# Redesigning an antibody Fv against a Sphaerobacter response regulator receiver protein

The target was a response regulator receiver protein from Sphaerobacter: MAGTRILVIDDDRSFIHHMQTALRGLGEVRVTTCGVDGLRTVEHWEPDVVMLDLLLHDVDGFTLLERLTGPDCRHRPAVLCLTDGLGAGMRHIRGTYWPVGTVVRTAPAHQLRRAVLHAASTRHRHLAAATA

The starting Fv, with heavy and light chains each numbered sequentially: VH: EVKLHQSGAELVNPGASVKISCKAPGYTYTLAGIEWVKQRPGHGLEWIGEIDAQLKVINYNEKFKDKATFTADTSSNTAYMQLSSLTSDDSAVYYCAKRPKFYWGQGTTVTVSS VL: DIELTQSPSSMYASLGERVTITCKASQDIDEVLNWFQQKPGKSPKTLIYHANKLEDGVPSRFSGSGSGQDYSLIISSLEFEDMGIYYCLQGYKLPLTFGGGTKLELK

Computed backbone of the complex, before any changes:
């Protein structure tokens, strides 16, 4: 199984199961159920893509997003924020030069898979440009 | 270049408290992932705990939870460790370090007079 | 708590010699291991992070390897400036724990 490491940060068990099923075959999938564990996993596992529920019980999800995409994170993943639609969270994501996107939580499997592949590809291009 | 700057050496009486500062440089660095470490002469390194002022998370090593208290001042970008009820066992060099790259401060020597 | 056992506790080596220092964890730490160098009177300096990744500005003669419970720091050709004490640190599980150190001295 080549390549893409995908971390899901979400505490909803039925949604986690949906995500694991939808992403089968795309790469290695890990799951954490709180923001602190998610951050530690980013730091030591170095995922290519993080799928982030912004409504976390232990830390502010927007603050975690800023951490994951900012200078205090050595290995910055592409981040896909899980939304119910075009809610307030979209306004706080704009303006980052690091790959951050959204995907609707109820999206069918093929849309979730495409969003992940696009995020990983965009991150790869960012890294290649930085080394050139 | 990231370097943490710690407050200067302290000579203190038994039973007193001391507050060590650790300043992170620049406006782009937050007080995210600050680790505190103790080193006694001739001994190894011992983790005291950590504070993440950005995420509002504090974790203490159980050995030190009644000895050390972490705070942070985001306006000055400075983390603090207060050591209370000092004894000779608290005489050591204390370091702060910033995760994940572990940029280290220069150390603060605390000497508890007998 | 995860215990890290470093070997040897001290050693002598000659300039140009290949040096290997080991760190054994009491459980699998998923490569969440750092190596630090500390010279007398100085703060520690990061050499290796995530078991095998070389920190910026560290000479390429340093490398790290290992997985699971067993890790090594390697200096391919010892230089005079490499004298000091070397520590490993696991960041996998709280409390963070350090190895006991390895003192490296010139023969």
């Amino acid at each position: 199984m080549a390549g893409t490491r995908i971390l899901v940060i979400d505490d909803d068990r039925s949604f986690i199961h949906h995500m694991q099923t939808a992403l089968r075959g795309l790469g290695e999938v890990r799951v954490t159920t709180c923001g602190v564990d998610g951050l530690r996993t980013v730091e030591h596992w170095e995922p290519d893509v993080v799928m982030l529920d912004l409504l976390l019980h232990d830390v502010d999800g927007f603050t975690l997003l800023e951490r994951l995409t900012g200078p205090d994170c050595r290995h910055r993943p592409a981040v896909l924020c899980l939304t119910d639609g075009l809610g307030a969270g979209m306004r706080h994501i704009r303006g980052t030069y690091w790959p951050v996107g959204t995907v609707v939580r109820t999206a069918p499997a093929h849309q979730l898979r495409r969003a992940v592949l696009h995020a990983a590809s965009t991150r790869h291009r960012h890294l290649a440009a930085a080394t050139a | 270049e990231v370097k943490l700057h710690q407050s200067g050496a302290e000579l203190v009486n038994p039973g007193a408290s001391v507050k060590i500062s650790c300043k992170a440089p620049g406006y782009t660095y937050t007080l995210a992932g600050i680790e505190w470490v103790k080193q006694r002469p001739g001994h190894g390194l011992e983790w005291i705990g950590e504070i993440d002022a950005q995420l509002k998370v504090i974790n203490y090593n159980e050995k030190f939870k009644d000895k050390a208290t972490f705070t942070a001042d985001t306006s000055s970008n400075t983390a603090y460790m207060q050591l209370s009820s000092l004894t000779s066992d608290d005489s050591a060099v204390y370091y702060c370090a910033k995760r994940p790259k572990f940029y280290w401060g220069q150390g603060t020597t605390v000497t508890v007079s007998s | 708590d995860i215990e890290l056992t470093q070997s040897p506790s001290s050693m002598y080596a000659s300039l140009g010699e290949r040096v290997t220092i080991t760190c054994k964890a009491s459980q699998d730490i998923d490569e969440v291991l750092n190596w630090f160098q500390q010279k007398p009177g100085k703060s520690p300096k990061t050499l290796i992070y995530h078991a095998n990744k070389l920190e910026d500005g560290v000479p390429s003669r340093f490398s790290g390897s290992g997985s699971g419970q067993d890790y090594s720091l390697i200096i391919s050709s010892l230089e005079f400036e490499d004298m000091g004490i070397y520590y490993c640190l696991q960041g996998y599980k709280l409390p963070l724990t350090f190895g006991g150190g390895t003192k490296l001295e010139l023969k």

Every structure and binding effect described here was computed, and none was measured.

## The heavy loops at the target's R67 and R74

Round 1 changed Q to R at position 54 of the heavy chain, which shifted predicted binding to the target sharply for the worse. In CDR-H2, heavy Q54 had rested against the target's T63 and R67 and hydrogen-bonded to R67. The arginine variant could not be placed reliably on the target, so its contacts were unknown. Glutamine can accept a hydrogen bond from R67, whereas arginine cannot and probably brought charge repulsion as well. The starting design remained the incumbent, meaning the best design so far.

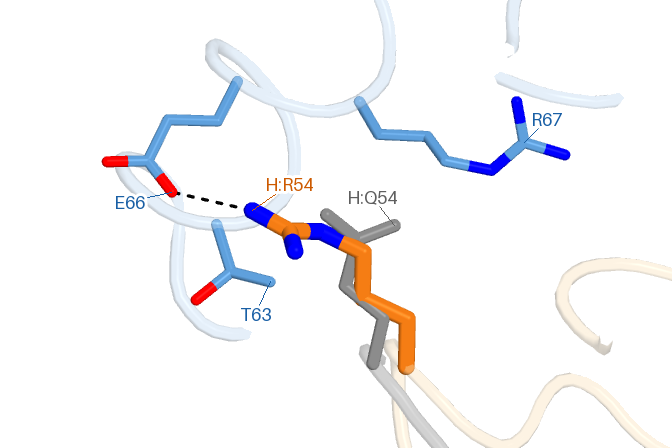
Q to R at heavy position 54 beside target T63, E66 and R67, with the old side chain gray, the new one orange and target residues blue. These views use one predicted model apiece and draw its polar contacts as dashes; only those that persist from model to model count as bonds in the text.

In round 2, predicted affinity after changing P to D at heavy position 100 improved. The proline, in CDR-H3, had simply leaned on the target's R74. The aspartate kept that contact, reached the target's E43 and hydrogen-bonded to the backbone of R74. Nearby, light H50 moved its hydrogen bond from the backbone of target H44 to that of E43.

Heavy D100 put a negative charge close to the acidic E43, normally a liability, but the new backbone bond may have outweighed it. This variant became the incumbent.

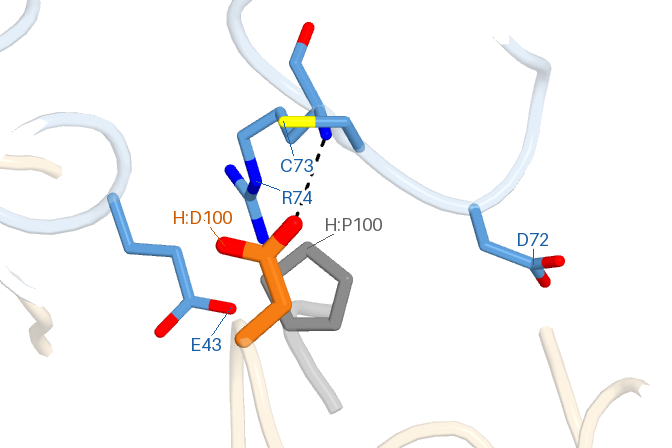
P to D at heavy position 100, with target E43, D72, C73 and R74.

## The light chain's loops

With L changed to I at light position 94 in round 3, the binder was predicted to hold the target about as tightly as before. Light L94, in CDR-L3, had lain against the target's R40, while isoleucine, which branches closer to the backbone, only grazed it. Close packing here apparently counted for little. The incumbent kept its leucine.

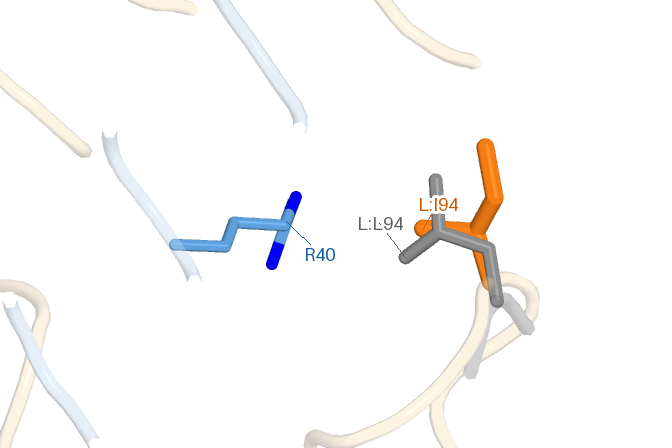
L to I at light position 94, next to target R40.

Round 4, E to N at light position 31, was a predicted improvement on the incumbent. Neither side chain at this CDR-L1 position made lasting contact with the target. The differences appeared on the heavy chain, where T30 gained a backbone hydrogen bond to target D72 and R99 settled against target E43. Removing a negative charge may have helped indirectly, though the contacts did not show how. Light N31 was carried forward.

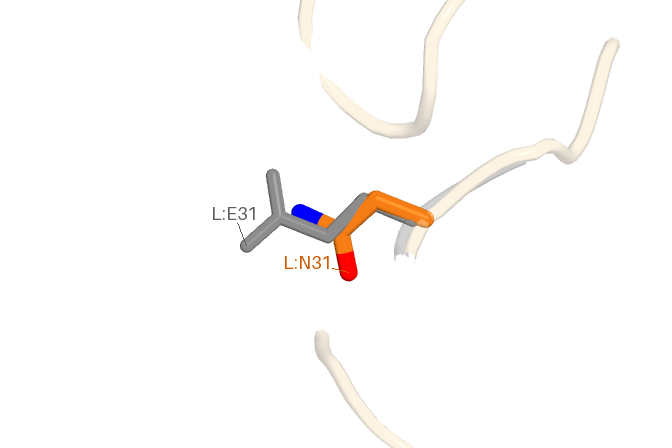
E to N at light position 31, with no target residue near enough to draw.

When round 5 changed Y to K at light position 92, computed binding held roughly steady. Neither the aromatic ring nor the charged lysine engaged the target consistently from this spot in CDR-L3, which probably explained why so different a side chain mattered so little. The change was not kept.

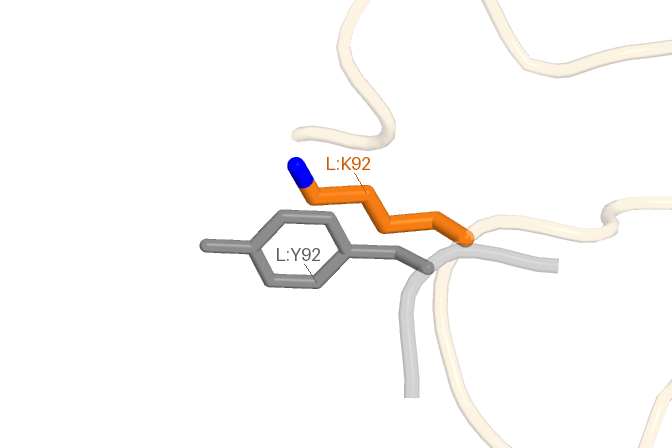
Y to K at light position 92, with no target residue close enough to show.

Round 6 placed a change of E to I at light position 55 in the incumbent, and it shifted predicted binding unfavorably. Light E55, in CDR-L2, had formed a salt bridge with the target's R74. Isoleucine had no charge to offer and made no stable contact. Heavy D100 also lost its hydrogen bond to the R74 backbone, and heavy Q54 slipped off target T63. The salt bridge may therefore have helped position R74 for other partners too. The glutamate stayed.

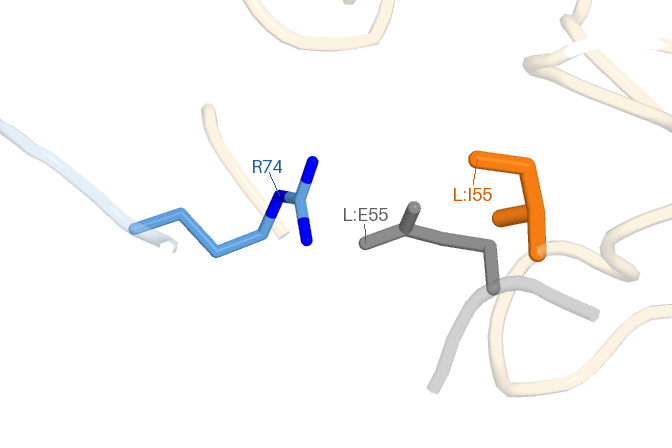
E to I at light position 55, beside target R74.

## The heavy chain from the target's V59 to D72

In round 7, modelled affinity after changing G to T at heavy position 33 improved. Both residues only brushed the target's R67 from CDR-H1. Some packing actually disappeared, as heavy A32 eased away from R67 and heavy Q54 stopped pressing on target T63 and R67, so the contacts did not explain the gain. One possibility is that threonine, being less flexible than glycine, steadied the loop. Heavy T33 joined heavy D100 and light N31 in the incumbent.

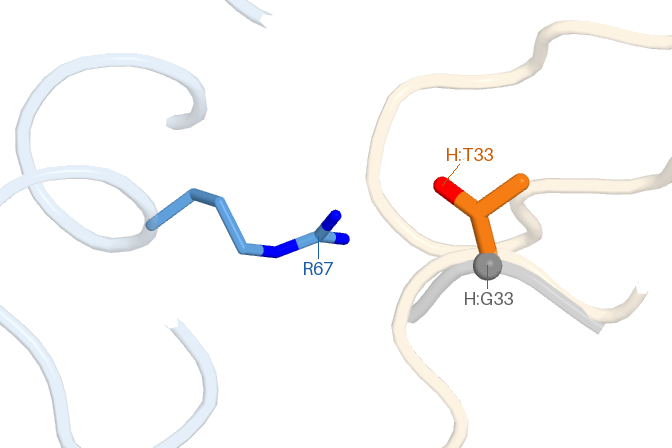
G to T at heavy position 33, near target R67.

With L changed to P at heavy position 55 in round 8, the binder was predicted to bind far less tightly. Heavy L55, in CDR-H2, had nestled against the target's V59, T63 and L64, a largely hydrophobic patch well suited to leucine. The proline variant yielded no trustworthy bound structure. Proline has less reach and constrains the backbone, and either could have spoiled the fit. The incumbent stood.

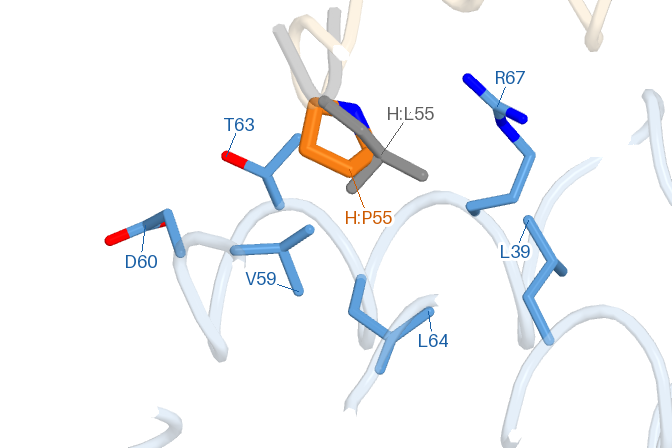
P in place of L at heavy position 55, laid onto the earlier design's pose, with target L39, V59, D60, T63, L64 and R67.

Round 9, T to S at heavy position 30, brought essentially no predicted difference from the incumbent. Heavy T30, in CDR-H1, had hydrogen-bonded to the target's D72 through both its side chain and its backbone. Serine lost the backbone bond but kept the hydroxyl's, which seemed to be enough. Threonine was retained.

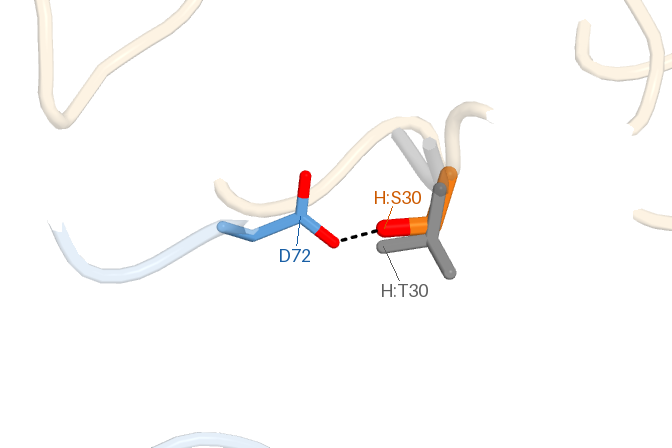
T to S at heavy position 30, beside target D72.

When round 10 changed T to H at the same heavy position 30, predicted binding again held about level. Histidine reproduced the threonine's side-chain and backbone hydrogen bonds to target D72. Taken with serine, this suggested that the position accepted polar side chains of quite different sizes, all able to donate a hydrogen bond to the carboxylate. The incumbent was unchanged.

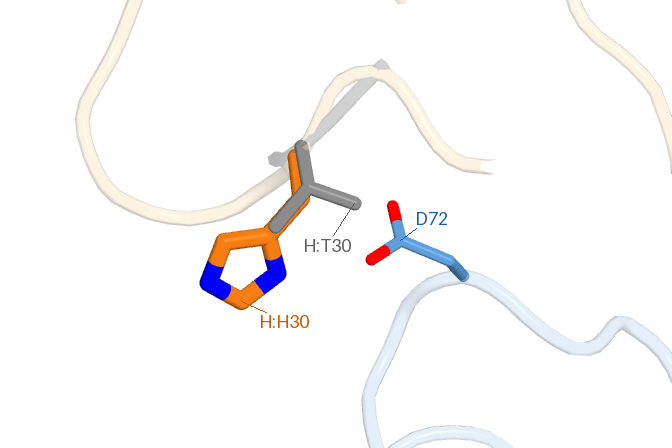
T to H at heavy position 30, beside target D72.

Round 11 changed K to R at heavy position 98 and left computed binding roughly where it was. Lysine and arginine each formed a salt bridge from CDR-H3 to the target's D72, and in the variant heavy T30 also sat more snugly against D72. The shared positive charge seemed to matter more than the group carrying it. Lysine stayed.

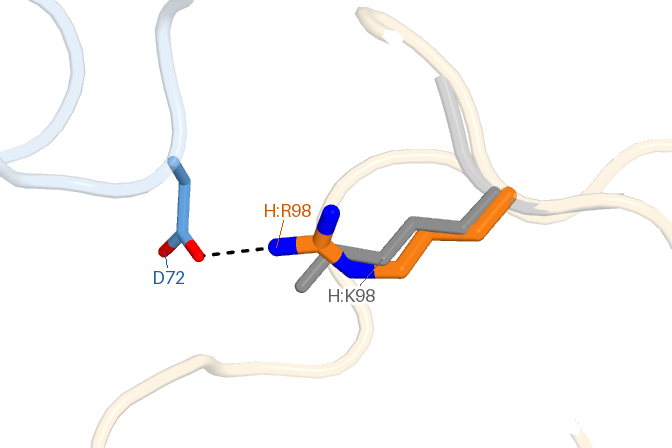
K to R at heavy position 98, facing target D72.

In round 12, predicted affinity after changing L to Y at heavy position 55 was greatly reduced. Where leucine had fitted against the target's V59, T63 and L64, the tyrosine variant gave no dependable pose to inspect. A large, rigid ring with a polar tip was plausibly the wrong shape for that patch. The change was dropped.

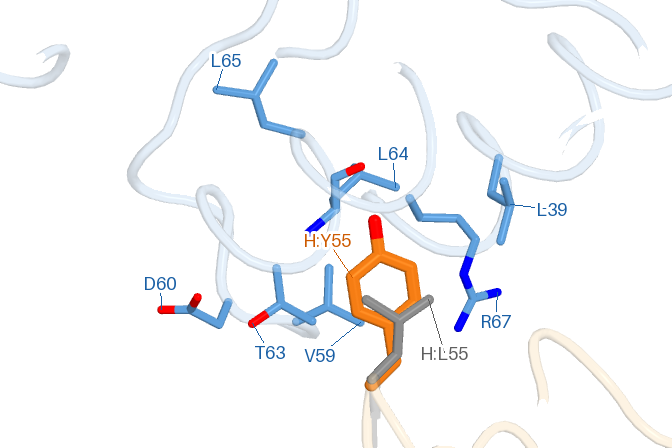
Y in place of L at heavy position 55, laid onto the earlier design's pose, with target L39, V59, D60, T63, L64, L65 and R67.

With L changed to V at heavy position 55 in round 13, the binder was predicted to bind much less tightly. The shorter valine still touched the target's V59 but no longer reached T63 or L64. Elsewhere, heavy E50 lost its salt bridge to target R40, and heavy Y29 came off target P71. Heavy Q54 regained its packing on target R67 and the backbone of light G91 hydrogen-bonded to R40, evidently without compensating.

Proline, tyrosine and valine together suggested that this site depended on leucine's particular length and shape, beyond hydrophobicity alone. Heavy L55 remained.

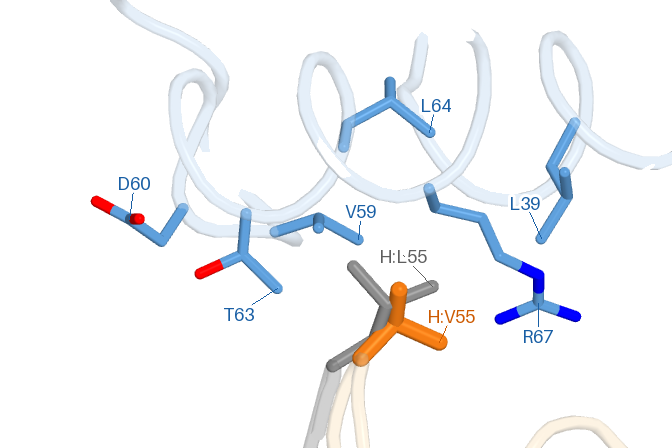
L to V at heavy position 55, with target L39, V59, D60, T63, L64 and R67.

## The light framework beside the target's R74

Round 14, Y to F at light position 49, was predicted to be about even with the incumbent. This framework tyrosine had hydrogen-bonded to the target's R74 in the starting design, but in the incumbent it only lay against it. Phenylalanine did the same, suggesting that the ring supplied the useful contact and the hydroxyl was dispensable. The incumbent kept its tyrosine.

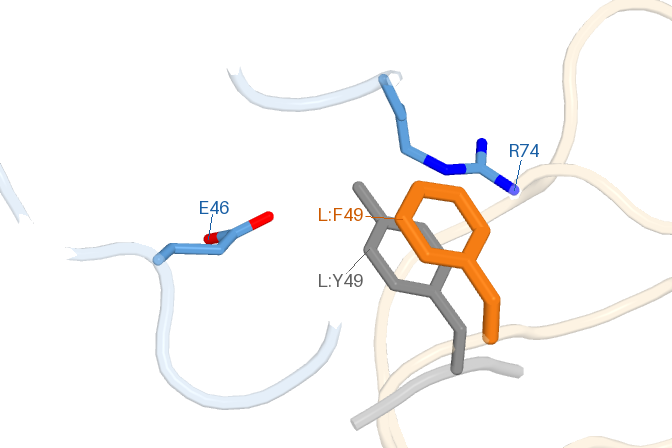
Y to F at light position 49, with target E46 and R74.

## The whole interface

The best design overall carried P to D at heavy position 100, E to N at light position 31 and G to T at heavy position 33. It was predicted to bind far better than the starting Fv, with a confidently modelled interface.

Its sequence: VH: EVKLHQSGAELVNPGASVKISCKAPGYTYTLATIEWVKQRPGHGLEWIGEIDAQLKVINYNEKFKDKATFTADTSSNTAYMQLSSLTSDDSAVYYCAKRDKFYWGQGTTVTVSS VL: DIELTQSPSSMYASLGERVTITCKASQDIDNVLNWFQQKPGKSPKTLIYHANKLEDGVPSRFSGSGSGQDYSLIISSLEFEDMGIYYCLQGYKLPLTFGGGTKLELK

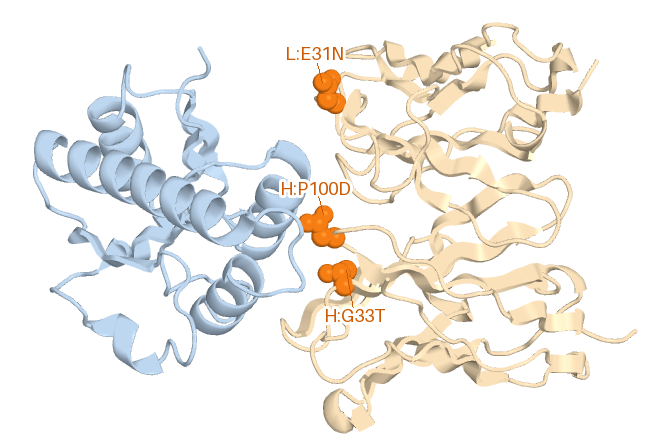
The final complex, with the target pale blue, the binder pale orange and side chains that differ from the start as orange spheres.

The predictions favored a hydrophobic anchor of the right shape, supported by matched charges. The anchor was leucine at heavy 55, against the target's V59, T63 and L64, with neutral, hydrogen-bonding glutamine at heavy 54 facing target R67. Around the target's R74, they favored glutamate at light 55, aspartate at heavy 100 and an aromatic ring at light 49. Target D72 was served comparably by lysine or arginine at heavy 98, and by threonine, serine or histidine at heavy 30.

Further modelled salt bridges joined heavy E50, D52 and R99 to target R40, R67 and E43, and light D30 and K53 to target R30 and E46, though those binder positions were never varied. Threonine at heavy 33 and asparagine at light 31 were preferred despite little or no direct contact, while light 92 and 94 tolerated the changes tried.

The changes to avoid, on these predictions, were arginine at heavy 54, a hydrophobic replacement for the acid at light 55, and a shorter, bulkier or backbone-constraining residue in place of heavy L55.